Designing a nanobody against an SseB N-terminal domain protein

A phenylalanine near the start of the target chain offered its ring from a strand, at a site rich in aromatic and methionine side chains. The target was an SseB protein N-terminal domain-containing protein from Cellulomonadaceae, possibly a single domain of it. Nothing was tested at the bench: every structure and every effect on binding came from a model.

The target sequence: MSFDVFAQRFVGGEPAEAENGVLSELLAPHLMRVESESDFAELHFDDGTADFYGVAEPGTGFMVNHVSGQLAWELFVRMASAGDMALMAPGVPTMIFSEEVRQHLPEGLAEDAVVLSSGADILRTFANA

The starting nanobody: EVQLLESGGGEVQPGGSLRLSCAASGFTVSDSFMSWYRQAPGKQREWVSHISIGGKTFYAESVKGRFTISRDNAKNTLYLQMSSLRAEDTAVYYCARLPPVSSSNRPVWGQGTLVTVKP

Numbering ran sequentially along each chain, without an antibody scheme. That phenylalanine, target Phe6, initially met binder His50 and Leu98. Binder Trp47 and Phe58 lay against target Tyr53 and Met63, while the binder's CDR3 loop reached target Pro90 and Leu109. Each step mutated the current lead, the best design so far, and was judged against it.

1. With P100K and S102G in CDR3, the design outperformed the start in silico. Binder Pro100 had only grazed target Ala89, Gly91 and Val92, whereas lysine rested against the latter two. Binder Ser102 had no steady partner, but glycine made a backbone hydrogen bond to target Asp112, perhaps helped by its flexibility. Either mutation could have been responsible, and both were carried forward.

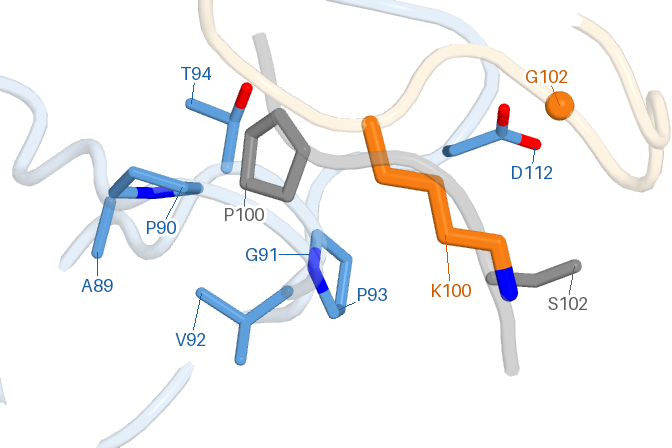
P100K and S102G near target Ala89 to Thr94 and Asp112, with old side chains gray, new ones orange and target residues blue. These views use one predicted model apiece and draw its polar contacts as dashes; some don't hold up in repeat predictions, and the text doesn't count them.

2. F58R in CDR2 and K100S in CDR3 had a strongly negative predicted effect. Binder Phe58 had covered target Tyr53, Gly61, Phe62 and Met63, and binder Lys100 had met target Gly91 and Val92. The model could not place the mutant reliably. A charge on that largely nonpolar patch was a plausible cause, though not an isolated one.

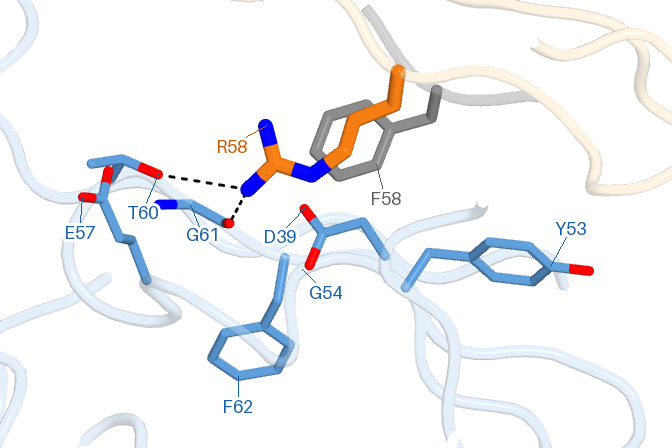
F58R among target Asp39, Tyr53, Gly61 and Phe62.

3. I53D and Y59F, both in CDR2, made the nanobody far less likely to bind, by the model. Binder Ile53 had leaned on target Phe10 and Pro15, while binder Tyr59 had only brushed target Tyr53. No trustworthy complex emerged. Aspartate probably suited those greasy neighbors poorly, since it is costly to strip of water, but the mutations were not separated.

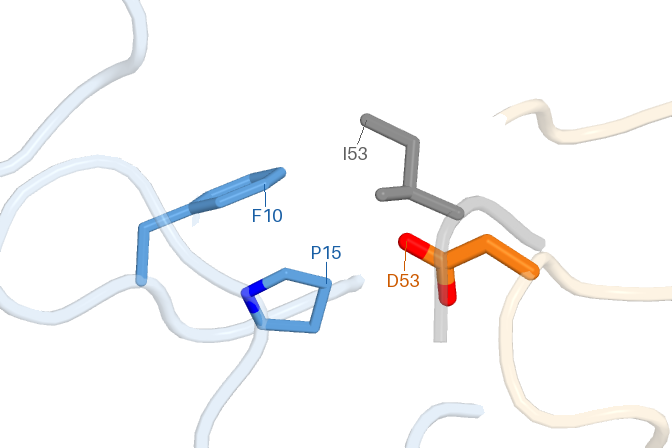
I53D beside target Phe10 and Pro15.

4. The CDR2 pair H50M and F58W underperformed badly in silico. Methionine kept the histidine's contact with target Phe6. Tryptophan still met target Tyr53 and Gly61 but lost Phe62 and Met63, and binder Trp47 left target Phe6. The larger ring may have fitted less snugly, although losing the histidine could also have mattered.

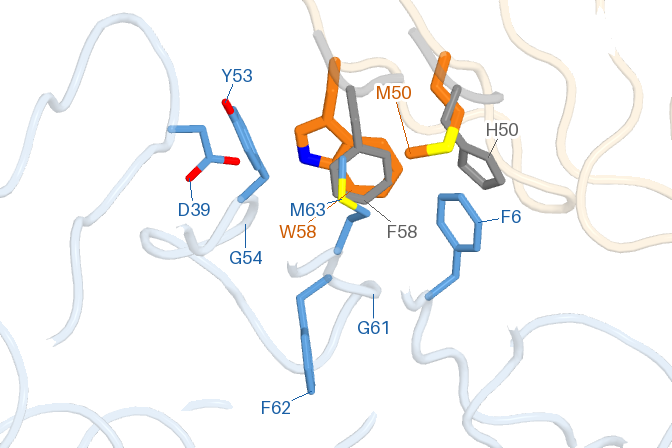
F58W and H50M with target Phe6, Tyr53, Gly61, Phe62 and Met63.

5. For V101L in CDR3, the predicted effect was neutral. Valine and leucine alike only skimmed target Gly108 and Asp112, so the extra carbon apparently found nothing useful to bury itself against. The current lead kept its valine.

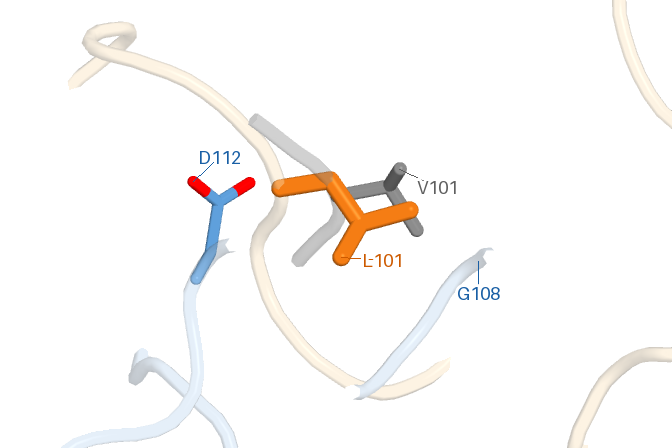
V101L near target Gly108 and Asp112.

6. P99F and P103's predecessor change, S103P, both in CDR3, made binding more likely, by the model. Binder Pro99 had touched target Met88 and Leu109; phenylalanine spread across target Phe6, Met88, Ala89 and Pro90, a nonpolar surface well suited to a broad ring. Binder Ser103 had lacked a stable contact, while proline settled against target Glu107 and may have stiffened the loop. Binder Gly102 also gained a backbone hydrogen bond with target Gly108, though some contacts elsewhere lapsed, including binder Ile53 with target Phe10. Both mutations joined the current lead.

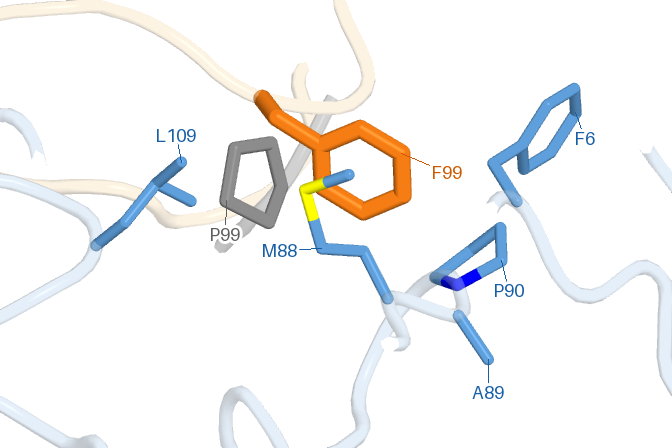
P99F, with the old binder laid onto the new pose, beside target Phe6, Met88, Ala89, Pro90 and Leu109.

7. L98T and F99Y in CDR3 produced a large negative predicted effect. Threonine kept target Pro90 but lost the leucine's contact with Phe6. Tyrosine hydrogen-bonded to the backbone of target Val92 and met Leu109, but left Phe6 and Pro90. Neither position now reached target Phe6, which suggested that a new polar bond could not repay the lost nonpolar contact.

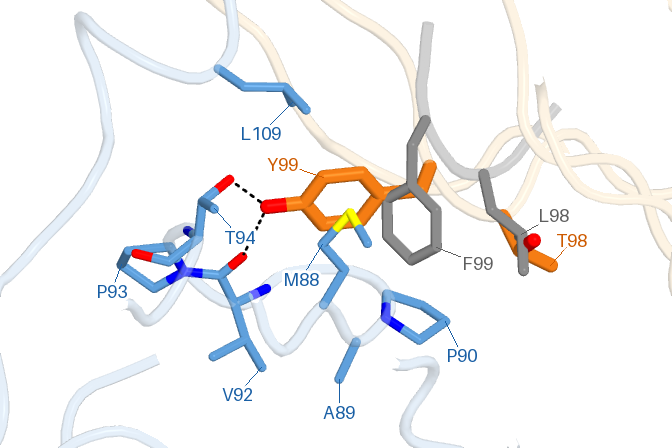
F99Y and L98T with target Met88, Ala89, Pro90, Val92 and Leu109.

8. P107E in CDR3 performed about as well as the current lead in silico. Glutamate lay against target Pro90 just as the binder's proline had, so this contact did not seem to require a ring. The mutation was not kept.

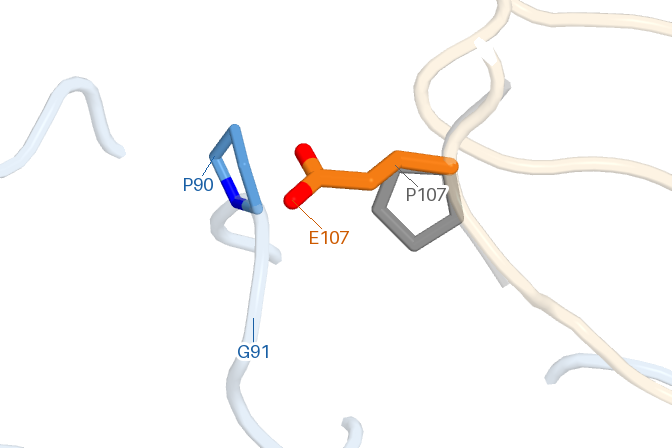
P107E beside target Pro90 and Gly91.

9. Y59L in CDR2 had a positive predicted effect. The residue's own contacts did not explain it: tyrosine had grazed target Tyr53, and leucine merely grazed Tyr53 and Ser38. However, binder Glu61 gained a hydrogen bond to target Ser38 and contact with Tyr53, while binder Val101 formed a backbone hydrogen bond with target Glu107. The benefit may therefore have been indirect. Leu59 was carried forward.

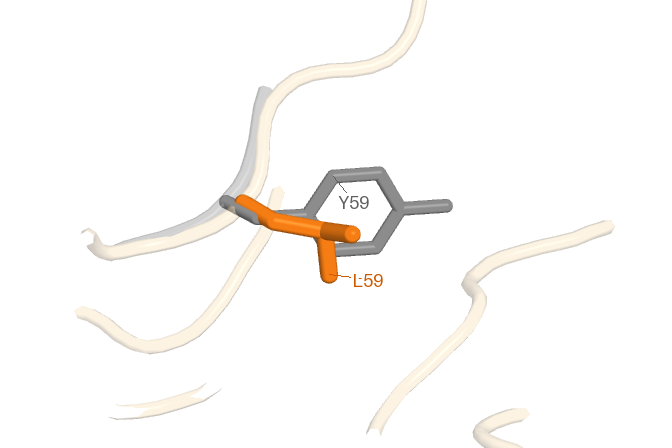
Y59L, with no target residue close enough to be drawn.

10. With F99P and P103K in CDR3, the design was much less likely to bind, by the model. In the current lead, binder Phe99 spanned target Phe6, Met88, Ala89, Pro90 and Leu109; proline managed only a light touch on Leu109. Lysine gave up binder Pro103's seat on target Glu107 and scarcely reached Glu111. Both positions lost contact, so this step alone could not divide the blame.

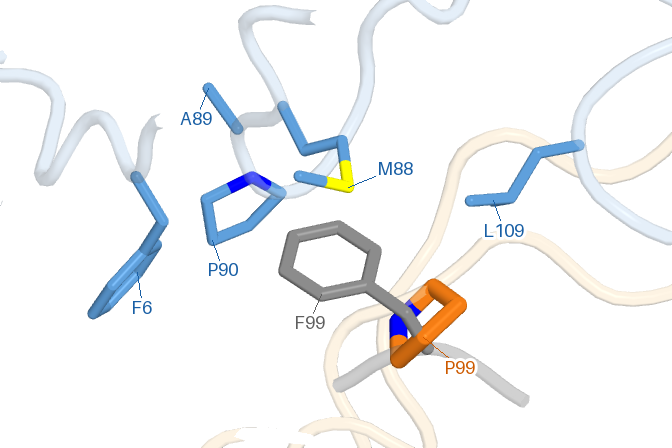
F99P with target Phe6, Met88, Ala89, Pro90 and Leu109.

11. P103K alone underperformed the current lead in silico. Again, firm contact with target Glu107 gave way to a glancing one with Glu111, and binder Val101 lost its backbone hydrogen bonds to target Glu107 and Gly108. A positive charge might have seemed attractive beside this acidic helix, but the loop shape set by proline apparently mattered more.

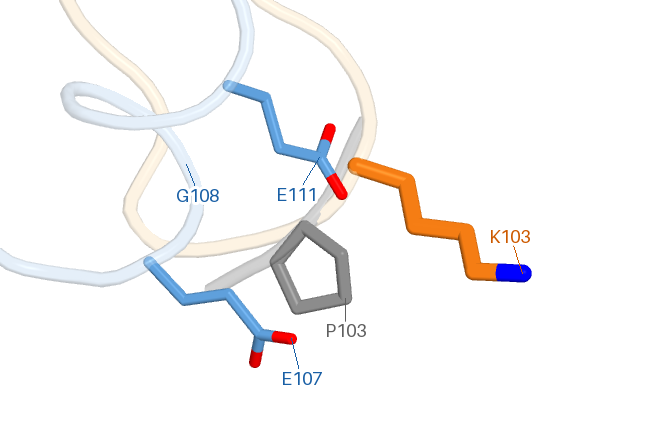
P103K beside target Glu107, Gly108 and Glu111.

12. For H50V in CDR2 with F99L in CDR3, the predicted effect was sharply negative. Valine held on to target Phe6 but lacked the histidine's reach to Met63. Leucine retained target Met88 and Leu109 while losing Phe6, Ala89 and Pro90. Both replacements were hydrophobic, so size and shape were the likelier problem, at either position or both.

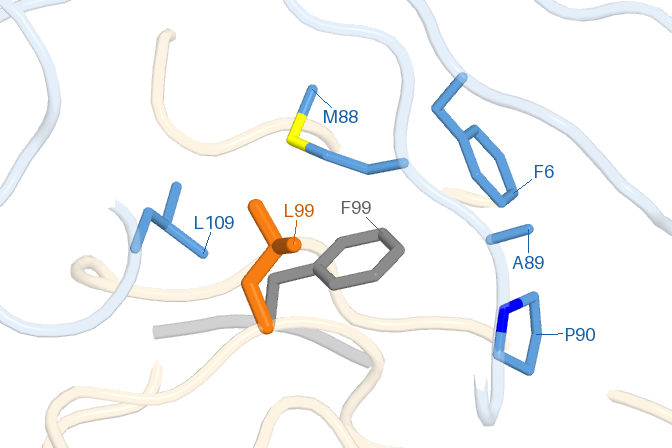
F99L among target Phe6, Met88, Ala89, Pro90 and Leu109.

13. F99M and V101L in CDR3 underperformed by a wide margin in silico. Of the phenylalanine's partners, methionine kept only target Met88. Leucine, like valine, touched target Pro106, but the backbone hydrogen bonds to Glu107 and Gly108 disappeared. V101L had been neutral in step 5, but that was before those bonds formed, so it could not be assumed harmless here.

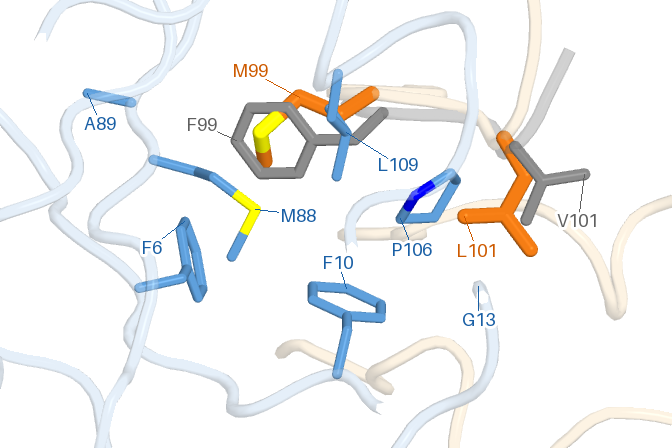
F99M and V101L with target Phe6, Met88, Ala89, Pro106 and Leu109.

14. S52G in CDR2 and F99P in CDR3 left the nanobody far less likely to bind, by the model. Glycine lost only the serine's faint contact with target Gln8. Proline met target Met88 and Leu109 but not Phe6, Ala89 or Pro90, and binder Val101 lost its hold on target Pro106 and Glu107. The contacts pointed mainly toward position 99.

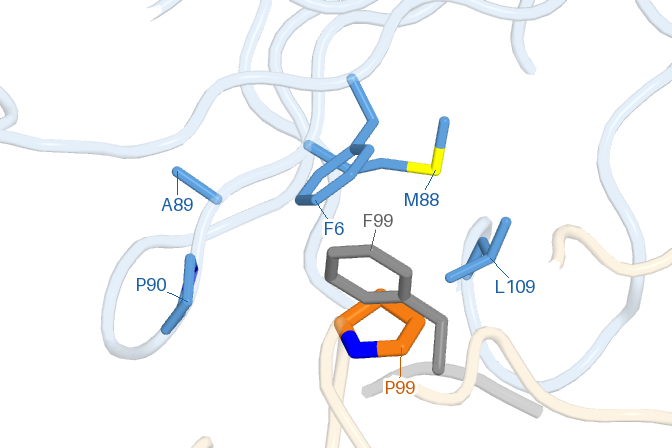
F99P near target Phe6, Met88, Ala89, Pro90 and Leu109.

15. F99P by itself had a strongly negative predicted effect. Proline again reached only target Met88 and Leu109, and binder Val101 again lost its contact with target Pro106 and its backbone bond to Glu107. This mutation alone was thus enough for a large setback. The aromatic ring probably both covered the nonpolar patch and positioned the loop beyond it.

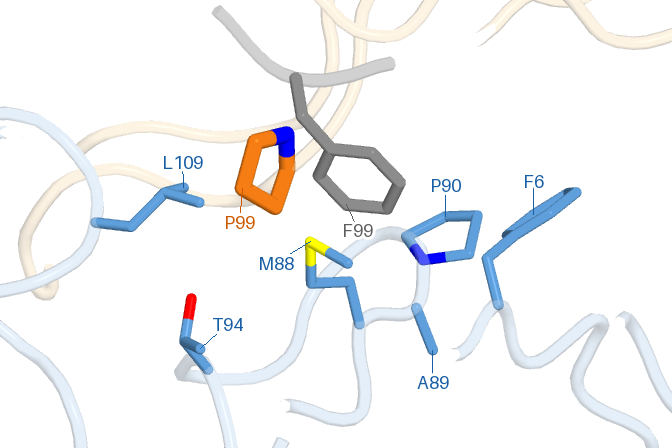
F99P beside target Phe6, Met88, Ala89, Pro90, Thr94 and Leu109.

16. With S52T in CDR2 and P103A in CDR3, the design underperformed in silico. Threonine, like serine, hardly reached target Gln8. Alanine left target Glu107, and binder Val101 lost its backbone bonds to target Glu107 and Gly108. Binder Asn105 traded its hydrogen bond to target Gly108 for bonds to Val92 and Asp112. The resemblance to step 11 suggested that losing proline was the main cost.

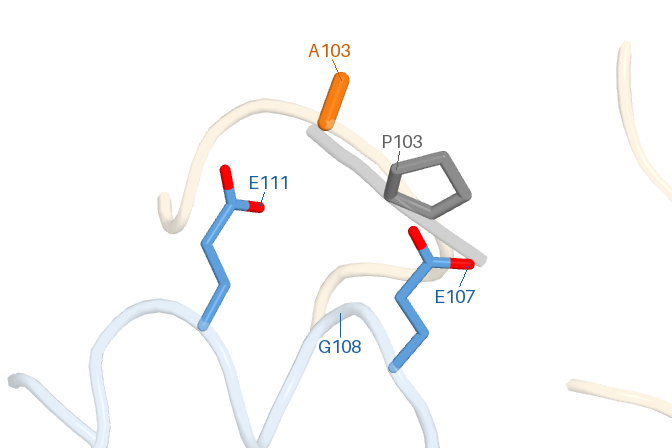
P103A near target Glu107, Gly108 and Glu111.

17. G54Y in CDR2 and L98W in CDR3 made binding much less likely, by the model. Tyrosine pressed against target Pro15, which glycine had only brushed, and tryptophan kept the leucine's contacts with target Phe6 and Pro90. Yet binder Lys56 no longer nestled against target Thr60, and binder Glu61 lost its hydrogen bond to target Ser38 and its packing against Tyr53. The added bulk may have shifted the wider interface.

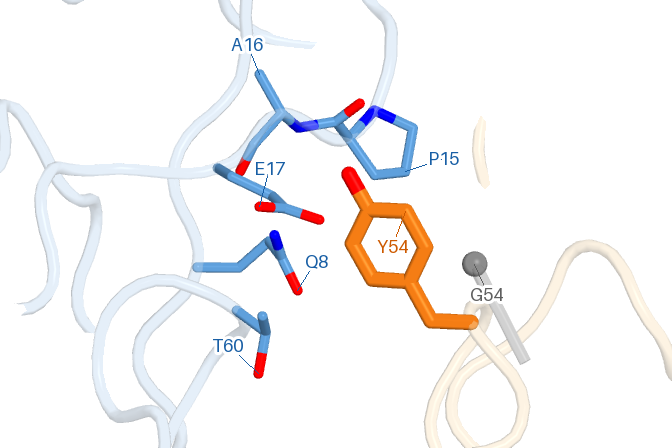
G54Y with target Gln8, Pro15, Ala16, Glu17 and Thr60.

The best design was the one from step 9, carrying Y59L, P99F, P100K, S102G and S103P. It far outperformed the start in silico, and its interface was predicted with confidence.

Its sequence: EVQLLESGGGEVQPGGSLRLSCAASGFTVSDSFMSWYRQAPGKQREWVSHISIGGKTFLAESVKGRFTISRDNAKNTLYLQMSSLRAEDTAVYYCARLFKVGPSNRPVWGQGTLVTVKP

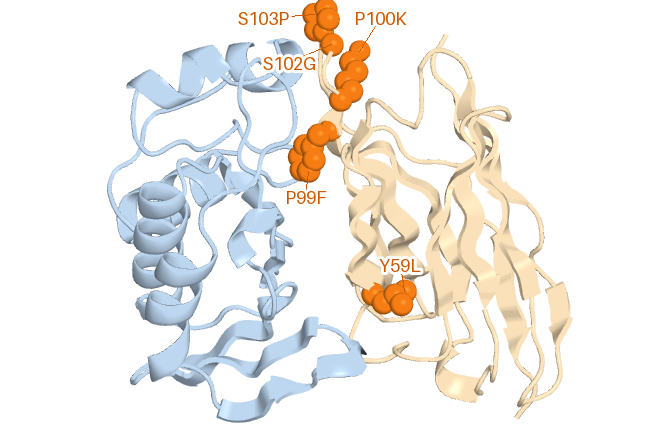
The whole final complex, with the target pale blue, the binder pale orange and side chains that differ from the start as orange spheres.

So what did this target want from a binder? Most clearly, the predictions favored phenylalanine at binder position 99, lying across target Phe6, Met88, Ala89, Pro90 and Leu109. Proline there was much poorer, as were the paired mutations that included tyrosine, leucine or methionine. They also favored proline at binder position 103, with the backbone of binder Val101 hydrogen-bonded to target Glu107 and Gly108. Leucine at binder position 59 helped, perhaps indirectly, and binder Lys100 and Gly102 helped as a pair.

The rest of the modelled interface relied on binder Trp47 and Phe58 against target Tyr53, binder His50 and Leu98 against target Phe6, nonpolar binder Ile53 against target Pro15, and hydrogen bonds from binder Tyr37, Lys56 and Glu61. On the weaker evidence of paired mutations, the predictions argued against charge at binder positions 53 and 58, extra bulk at 54, 58 and 98, and shorter side chains at 50 and 98. Overall, they favored closely fitted nonpolar side chains around target Phe6, and a CDR3 backbone held against the neighboring helix.